The target is a DUF4304 domain-containing protein from Eubacteriales.

Target sequence: MNPFGQELRKILTQCKTSGVVSYAGRSAYIQLDPDLRARLEFVSLNIAGQYNALKLTILNRTEGAVDVNILRFGDLLGKKKVSNPNFSDGILPHLWDDYGKVDWYVYQPTQADYRLLAGTVDEYLQVFQRQEEAQEHSPQMC

Starting binder: MRNYRFTAQDREVLREMIALAERFIAQDGNSPDYFQHFFDFRDDFLQEIDDRITEDASDFVYDAFDIAELSGPGGADVLLERVRRAIA

Here is the predicted structure of the unmutated complex.
Amino acid sequence: MNPFGQELRKILTQCKTSGVVSYAGRSAYIQLDPDLRARLEFVSLNIAGQYNALKLTILNRTEGAVDVNILRFGDLLGKKKVSNPNFSDGILPHLWDDYGKVDWYVYQPTQADYRLLAGTVDEYLQVFQRQEEAQEHSPQMC
Amino acid sequence: MRNYRFTAQDREVLREMIALAERFIAQDGNSPDYFQHFFDFRDDFLQEIDDRITEDASDFVYDAFDIAELSGPGGADVLLERVRRAIA
């Protein structure tokens, strides 16, 4: 089991959006319908090797990557000074915000943080489920 | 554009990336499912190279895939050319 996938699962199991979920590398996938899937993955913004955000990408089977939303931990979860989060899992990412003058900010999500991330993911994905409904056409209209 | 510093091992992994991208283009470059295959190719490759490259090379690879994903159906060729240039 990949530790990135373990963290993504903690988020996605709290999402109300249903779909086939798979995990590969640093990514999780949600199948929204036959033509659309979402990719949620850890990314490093401007700081190589430090995972300070989650990137949501909407992938269309015929059109490619059609939307990207970046969930920066510092914006969403606030800046938290954390004692060393090196627990048994040791790979929770998140050197966040090297702009801090005297403190390192490392995010160690609480249950409330996972719930907040799940709600954010749900709201974002609902937009694309509504877009798919709007794009549906009736053959009778041709 | 960022100036990347590659080790010898980074260059070897990027040569593997070139070979894999060439194979992907030959097998899937004209597929009606091109985008789905390209996204899977990206994830498989990133997982394979985890811990084999420096942070500079990793940052280059992510950037190259990001550009390729935004380049439409020719994205795999854009990827291949960028990687070839980076280690030429």

All structures and binding changes here are computational predictions, not laboratory measurements.

The first step, F to Y at position 35 with E to G at position 69, greatly weakens the predicted association. Binder F35 normally rests against the target's T62, E63 and G64, while binder E69 forms a salt bridge with target R39. Glycine removes that charge and may loosen the helix, but the variant cannot be placed reliably.

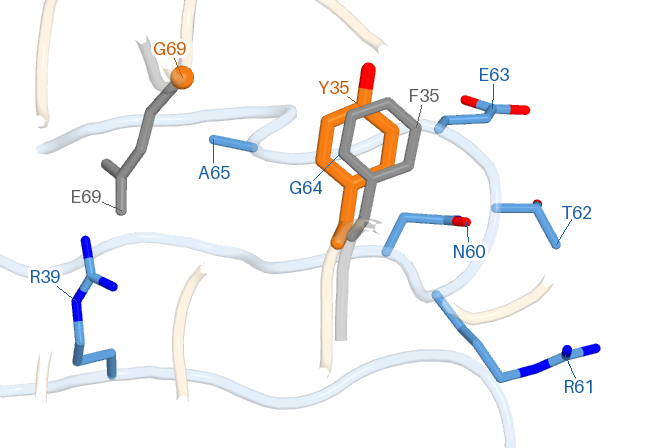
Mutations at 35 and 69, overlaid on the earlier pose near target R39 and T62 to G64, with old side chains gray, new ones orange and target residues blue. Only one of the repeated predictions is pictured each time, with dashes for its possible hydrogen bonds; a bond that most other predictions lack is treated as absent in the text.

F to P at position 35 with F to D at position 39 is predicted to be highly detrimental, and no reliable complex emerges. Both rings of the binder's second helix are gone, including F39, which lies against target L59 and G64. Proline may also distort that helix.

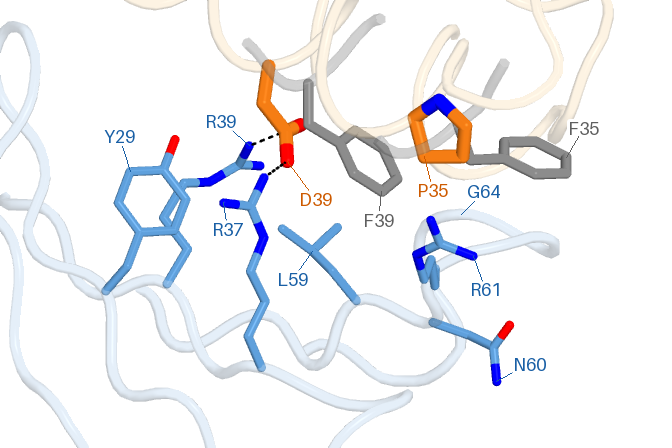
Mutations at 35 and 39 near target L59 and G64.

Predicted binding after D to A at position 43 and Q to N at position 47 is much stronger, and both mutations carry forward. Alanine gives up a hydrogen bond to target Y29 but still packs against it, perhaps sparing the cost of burying a charge. Binder N47 settles against target A24, which glutamine only grazed, and binder D50 gains a hydrogen bond to target N2. The credit cannot be divided between the mutations.

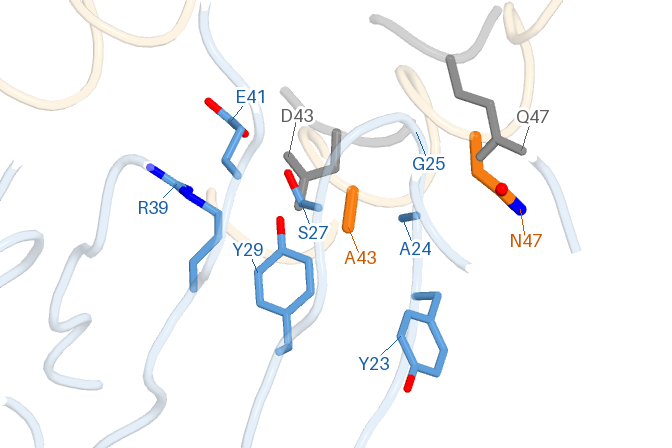
Mutations at 43 and 47 near target A24 and Y29.

Consider Q to A at position 27 with F to D at position 39. Relative to the best design so far, predicted affinity is lowered. Position 27 has no lasting target contact either way. The aspartate pairs with target R37 and R39, but these salt bridges apparently cannot replace the ring's packing on L59 and G64.

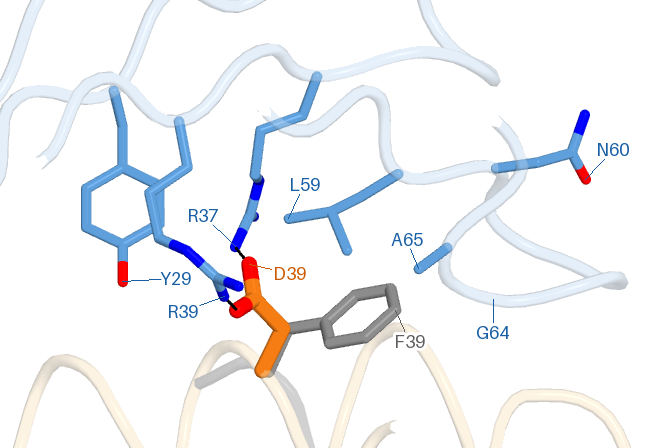
Aspartate replacing binder F39 near target R37, R39 and L59.

L to M at position 46 with Y to F at position 62 produces looser modelled binding. Either residue at 46 merely brushes target G25. The ring at 62, in the third helix, still lies against target R26 and E41, but loses its hydrogen bond to the R26 backbone, the likelier cost. Binder E55 and D59 also slip off target G49 and A48.

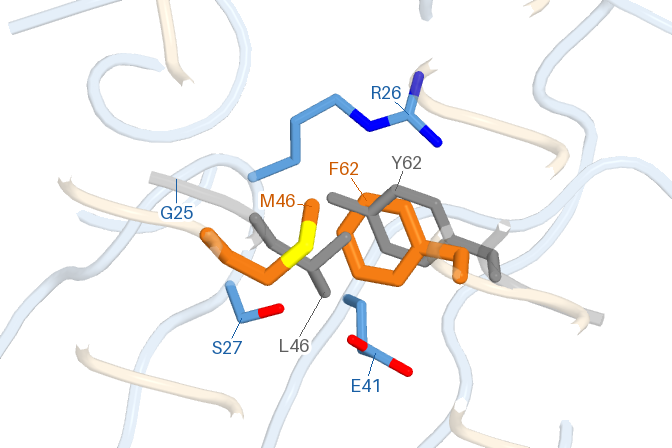
Mutations at 46 and 62 near target G25, R26 and E41.

With F to I at position 39 and A to T at position 43, predicted engagement wanes. Isoleucine reaches target L59 but not G64, where a flat ring probably fits better against the exposed backbone. Threonine restores a hydrogen bond to target Y29, without rescuing the pair.

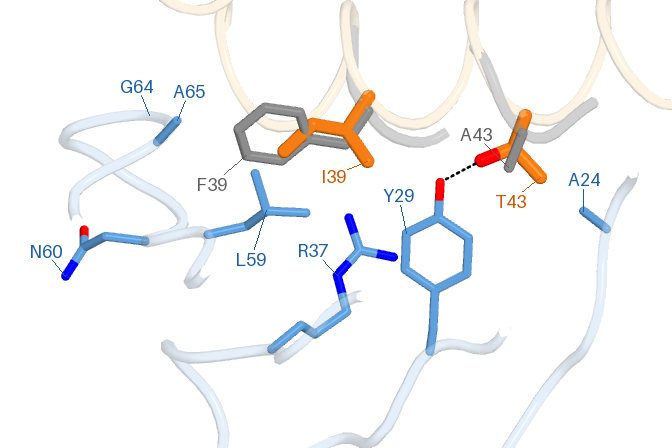
Mutations at 39 and 43 near target Y29, L59 and G64.

D to E at position 40 with E to Q at position 55 leaves the predicted association essentially unaltered, and neither is kept. Binder position 40 loses its salt bridge to target R37, and D59 leaves target A48. Meanwhile Q55 stays on target G49 and adds packing and a hydrogen bond with Y51, so gains and losses may cancel.

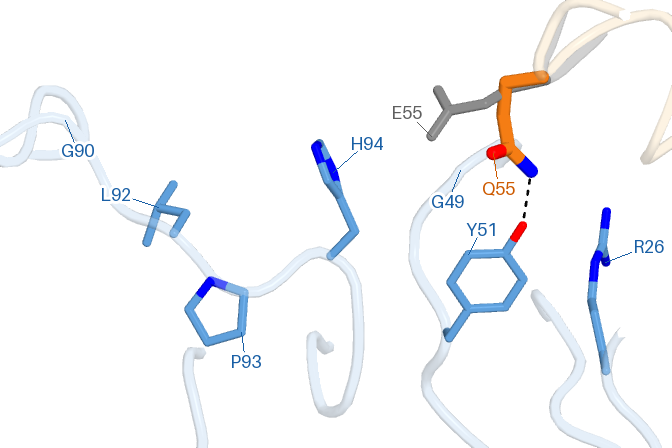
Glutamine replacing binder E55 near target G49 and Y51.

A to L at position 43 with D to N at position 66 is strongly detrimental to modelled binding. Leucine spreads onto target A24 as well as Y29, possibly crowding the helix. Binder D66 had a salt bridge to target K55, whereas asparagine hardly reaches it. Relief from the like charge of nearby target E41 apparently does not compensate.

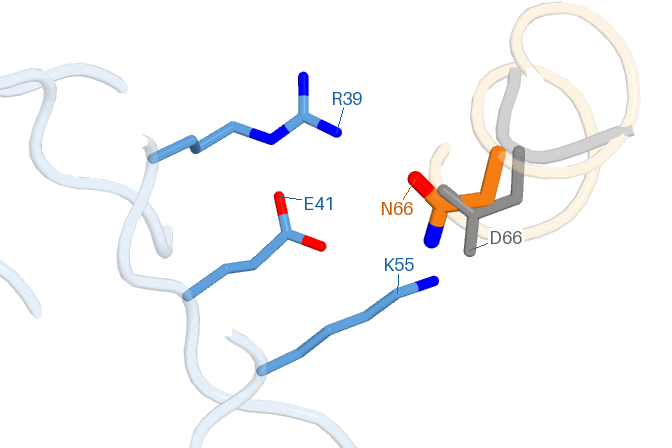
Asparagine replacing binder D66 near target R39, E41 and K55.

Predicted binding after D to E at position 50 and E to A at position 69 is much weaker, with no dependable placement. Lengthening binder D50 could upset its hydrogen bond to target N2, but the recurring suspect is position 69, again left without an acid for target R39.

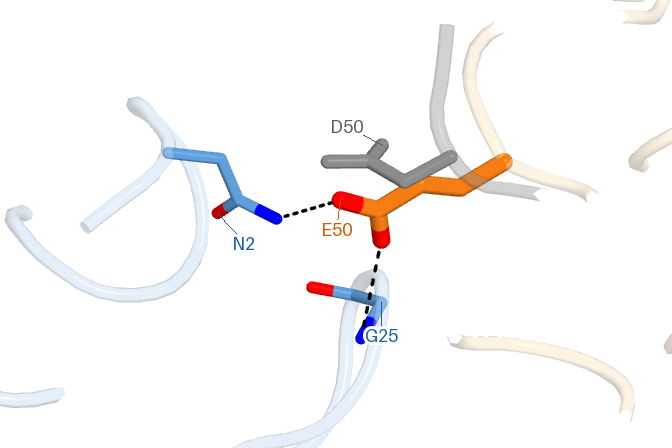
Glutamate replacing binder D50 near target N2 and G25.

Take A to M at position 43 with D to E at position 66. Predicted affinity falls. Glutamate preserves the salt bridge to target K55, and methionine covers target A24 and Y29, but binder S58 loses a hydrogen bond to target R26. The added bulk may shift how the helices sit.

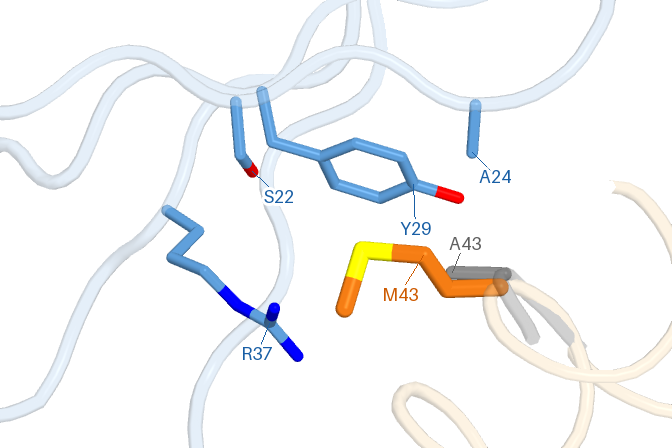
Methionine replacing binder A43 near target A24 and Y29.

F to Y at position 35 with A to D at position 43 gives looser predicted binding. Tyrosine keeps the contacts with target T62, E63 and G64, hinting that the glycine was the greater problem in the first step. Aspartate regains its hydrogen bond to target Y29 and touches A24, yet again a variant with more than a methyl at 43 falls short.

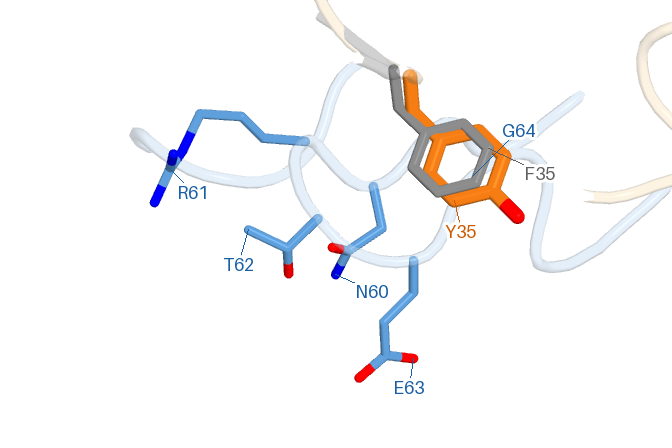
Tyrosine replacing binder F35 near target T62, E63 and G64.

With R to D at position 42 and L to H at position 46, modelled engagement drops sharply. Binder R42, despite lying against the like-charged target R39, forms a salt bridge with E41 and a hydrogen bond with Y29. Aspartate trades these for a salt bridge to R39, seemingly a poor exchange. Histidine only skims target G25, and binder E55 loses touch with target G49.

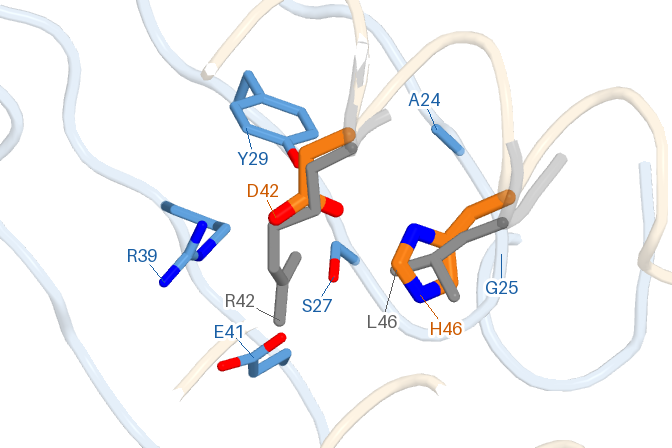
Mutations at 42 and 46 near target G25, Y29, R39 and E41.

F to M at position 35 with E to R at position 69 greatly weakens the predicted association, leaving the binding mode uncertain. Methionine removes the ring from the target's T62 to G64 turn, and arginine would be expected to repel target R39.

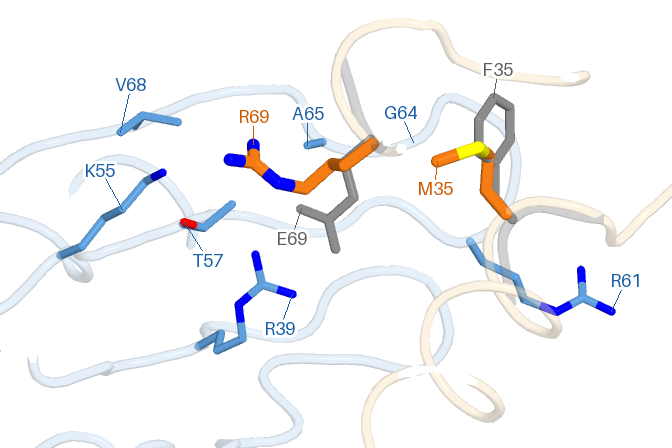
Mutations at 35 and 69, overlaid on the earlier pose near target R39, R61 and G64.

Y to N at position 62 with D to S at position 66 is predicted to be very detrimental. Asparagine loses the tyrosine's hold on target R26 and E41, and serine offers K55 only a hydrogen bond. The binder seems to shift: its D40, A43 and N47 lose their partners, while its D50 finds target R26 and its L70 meets target A65 and V68.

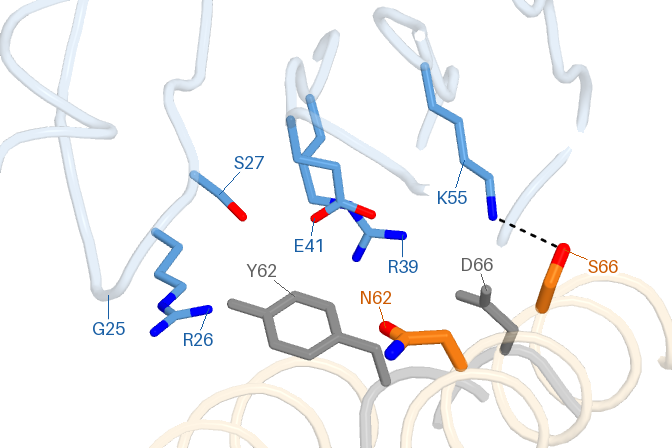
Mutations at 62 and 66 near target R26, E41 and K55.

Modelled binding after R to S at position 2 and E to L at position 69 is far weaker, and the complex is poorly defined. Binder R2 only grazes target A48, so the lost salt bridge to target R39 is the more plausible cause.

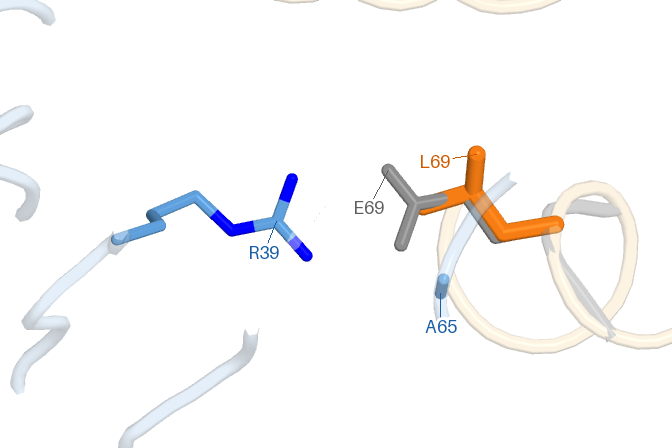
Leucine replacing binder E69, overlaid on the earlier pose near target R39 and A65.

Now consider F to L at position 6 with L to M at position 46. Predicted affinity is raised, and both mutations join the best design so far. Position 6, in a binder loop, has no sustained target contact before or after, and M46 just brushes target A24 in addition to G25. These contacts do not explain the gain, though it strengthens the suspicion that losing tyrosine 62 hurt the earlier M46 variant.

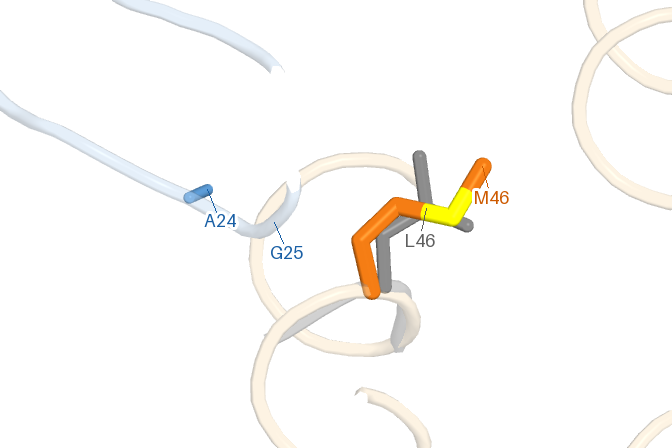
Methionine replacing binder L46 near target A24 and G25.

D to E at position 33 with E to L at position 55 produces roughly equivalent predicted binding and is not kept. Either acid at 33 pairs with target R61. Leucine exchanges contacts with target G49 and Y51 for packing on target F4, while binder D59 takes over hydrogen bonding to Y51. This edge of the interface seems adaptable.

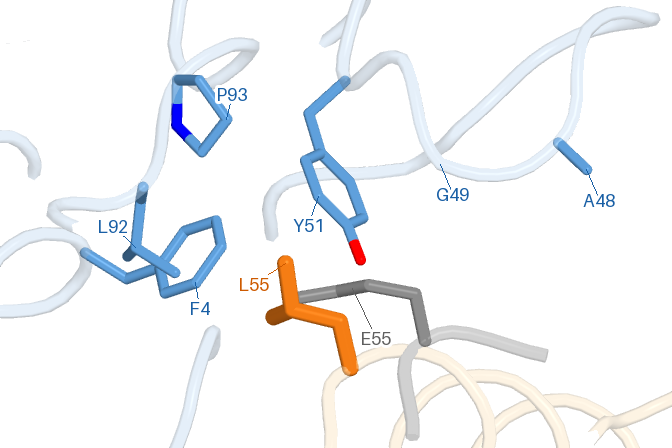
Leucine replacing binder E55 near target F4, G49 and Y51.

With F to M at position 39 and E to A at position 55, predicted engagement falls steeply and no trustworthy pose remains. Position 55 has tolerated other replacements, which points toward the loss of the ring against target R37, L59 and G64, although alanine may be too short at 55.

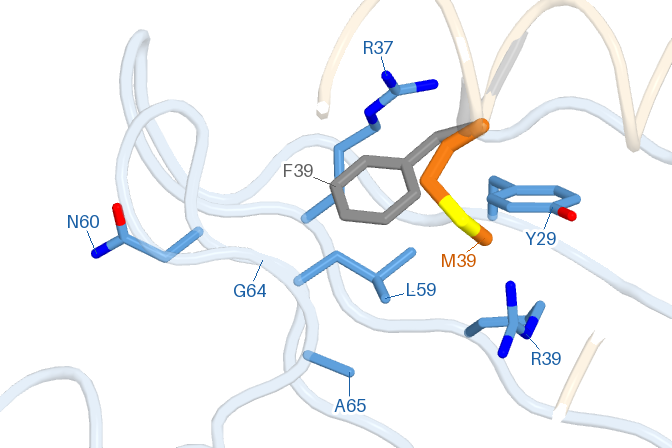
Methionine replacing binder F39, overlaid on the earlier pose near target R37, L59 and G64.

F to H at position 39 with R to H at position 42 greatly weakens the modelled association. H39 still meets target L59 and G64, but is more polar and loses R37. H42 hydrogen bonds to target R39 but gives up the salt bridge to E41, and binder E55 leaves target G49. Either mutation could be responsible.

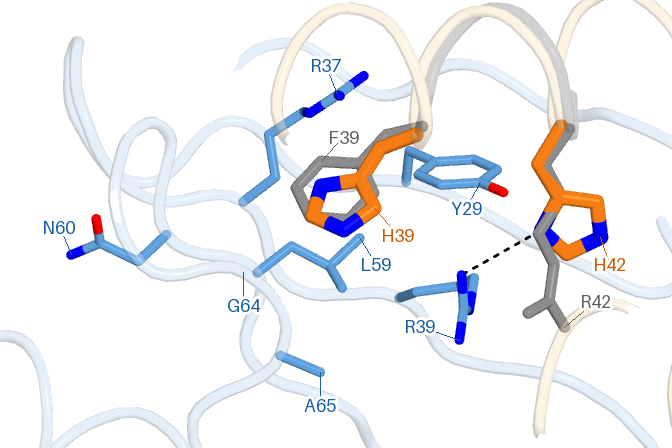
Histidines at 39 and 42 near target R37, R39, L59 and G64.

The best design overall carries F to L at position 6, D to A at 43, L to M at 46 and Q to N at 47. It is predicted to bind much more strongly than the start, with a confidently modelled interface.

Final binder: MRNYRLTAQDREVLREMIALAERFIAQDGNSPDYFQHFFDFRADFMNEIDDRITEDASDFVYDAFDIAELSGPGGADVLLERVRRAIA

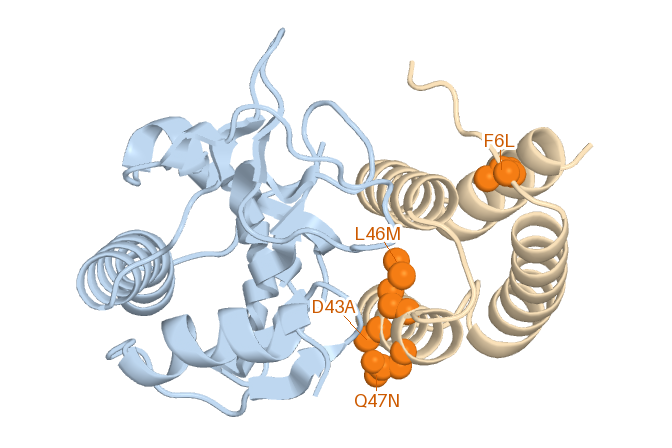
The final complex, with the target pale blue, the binder pale orange and side chains differing from the start as orange spheres.

Since mutations always came in pairs, individual preferences remain inferences. The predictions favor phenylalanines at binder positions 35 and 39, covering the target's T62 to G64 turn and L59, and tyrosine at 62, packing on target R26 and hydrogen bonding to its backbone. They favor a small alanine at 43 against target Y29, alongside asparagine at 47 against A24 and the G25 backbone.

Around this packing, they favor glutamate at 69 for target R39, aspartate at 66 for K55, arginine at 42 for E41 and aspartate at 50 for N2. Binder positions 33, 40 and 55 look more forgiving. The changes to avoid, on these predictions, are removing the acid at 69 or 66, replacing the rings at 35, 39 or 62, enlarging 43 and giving up the arginine at 42.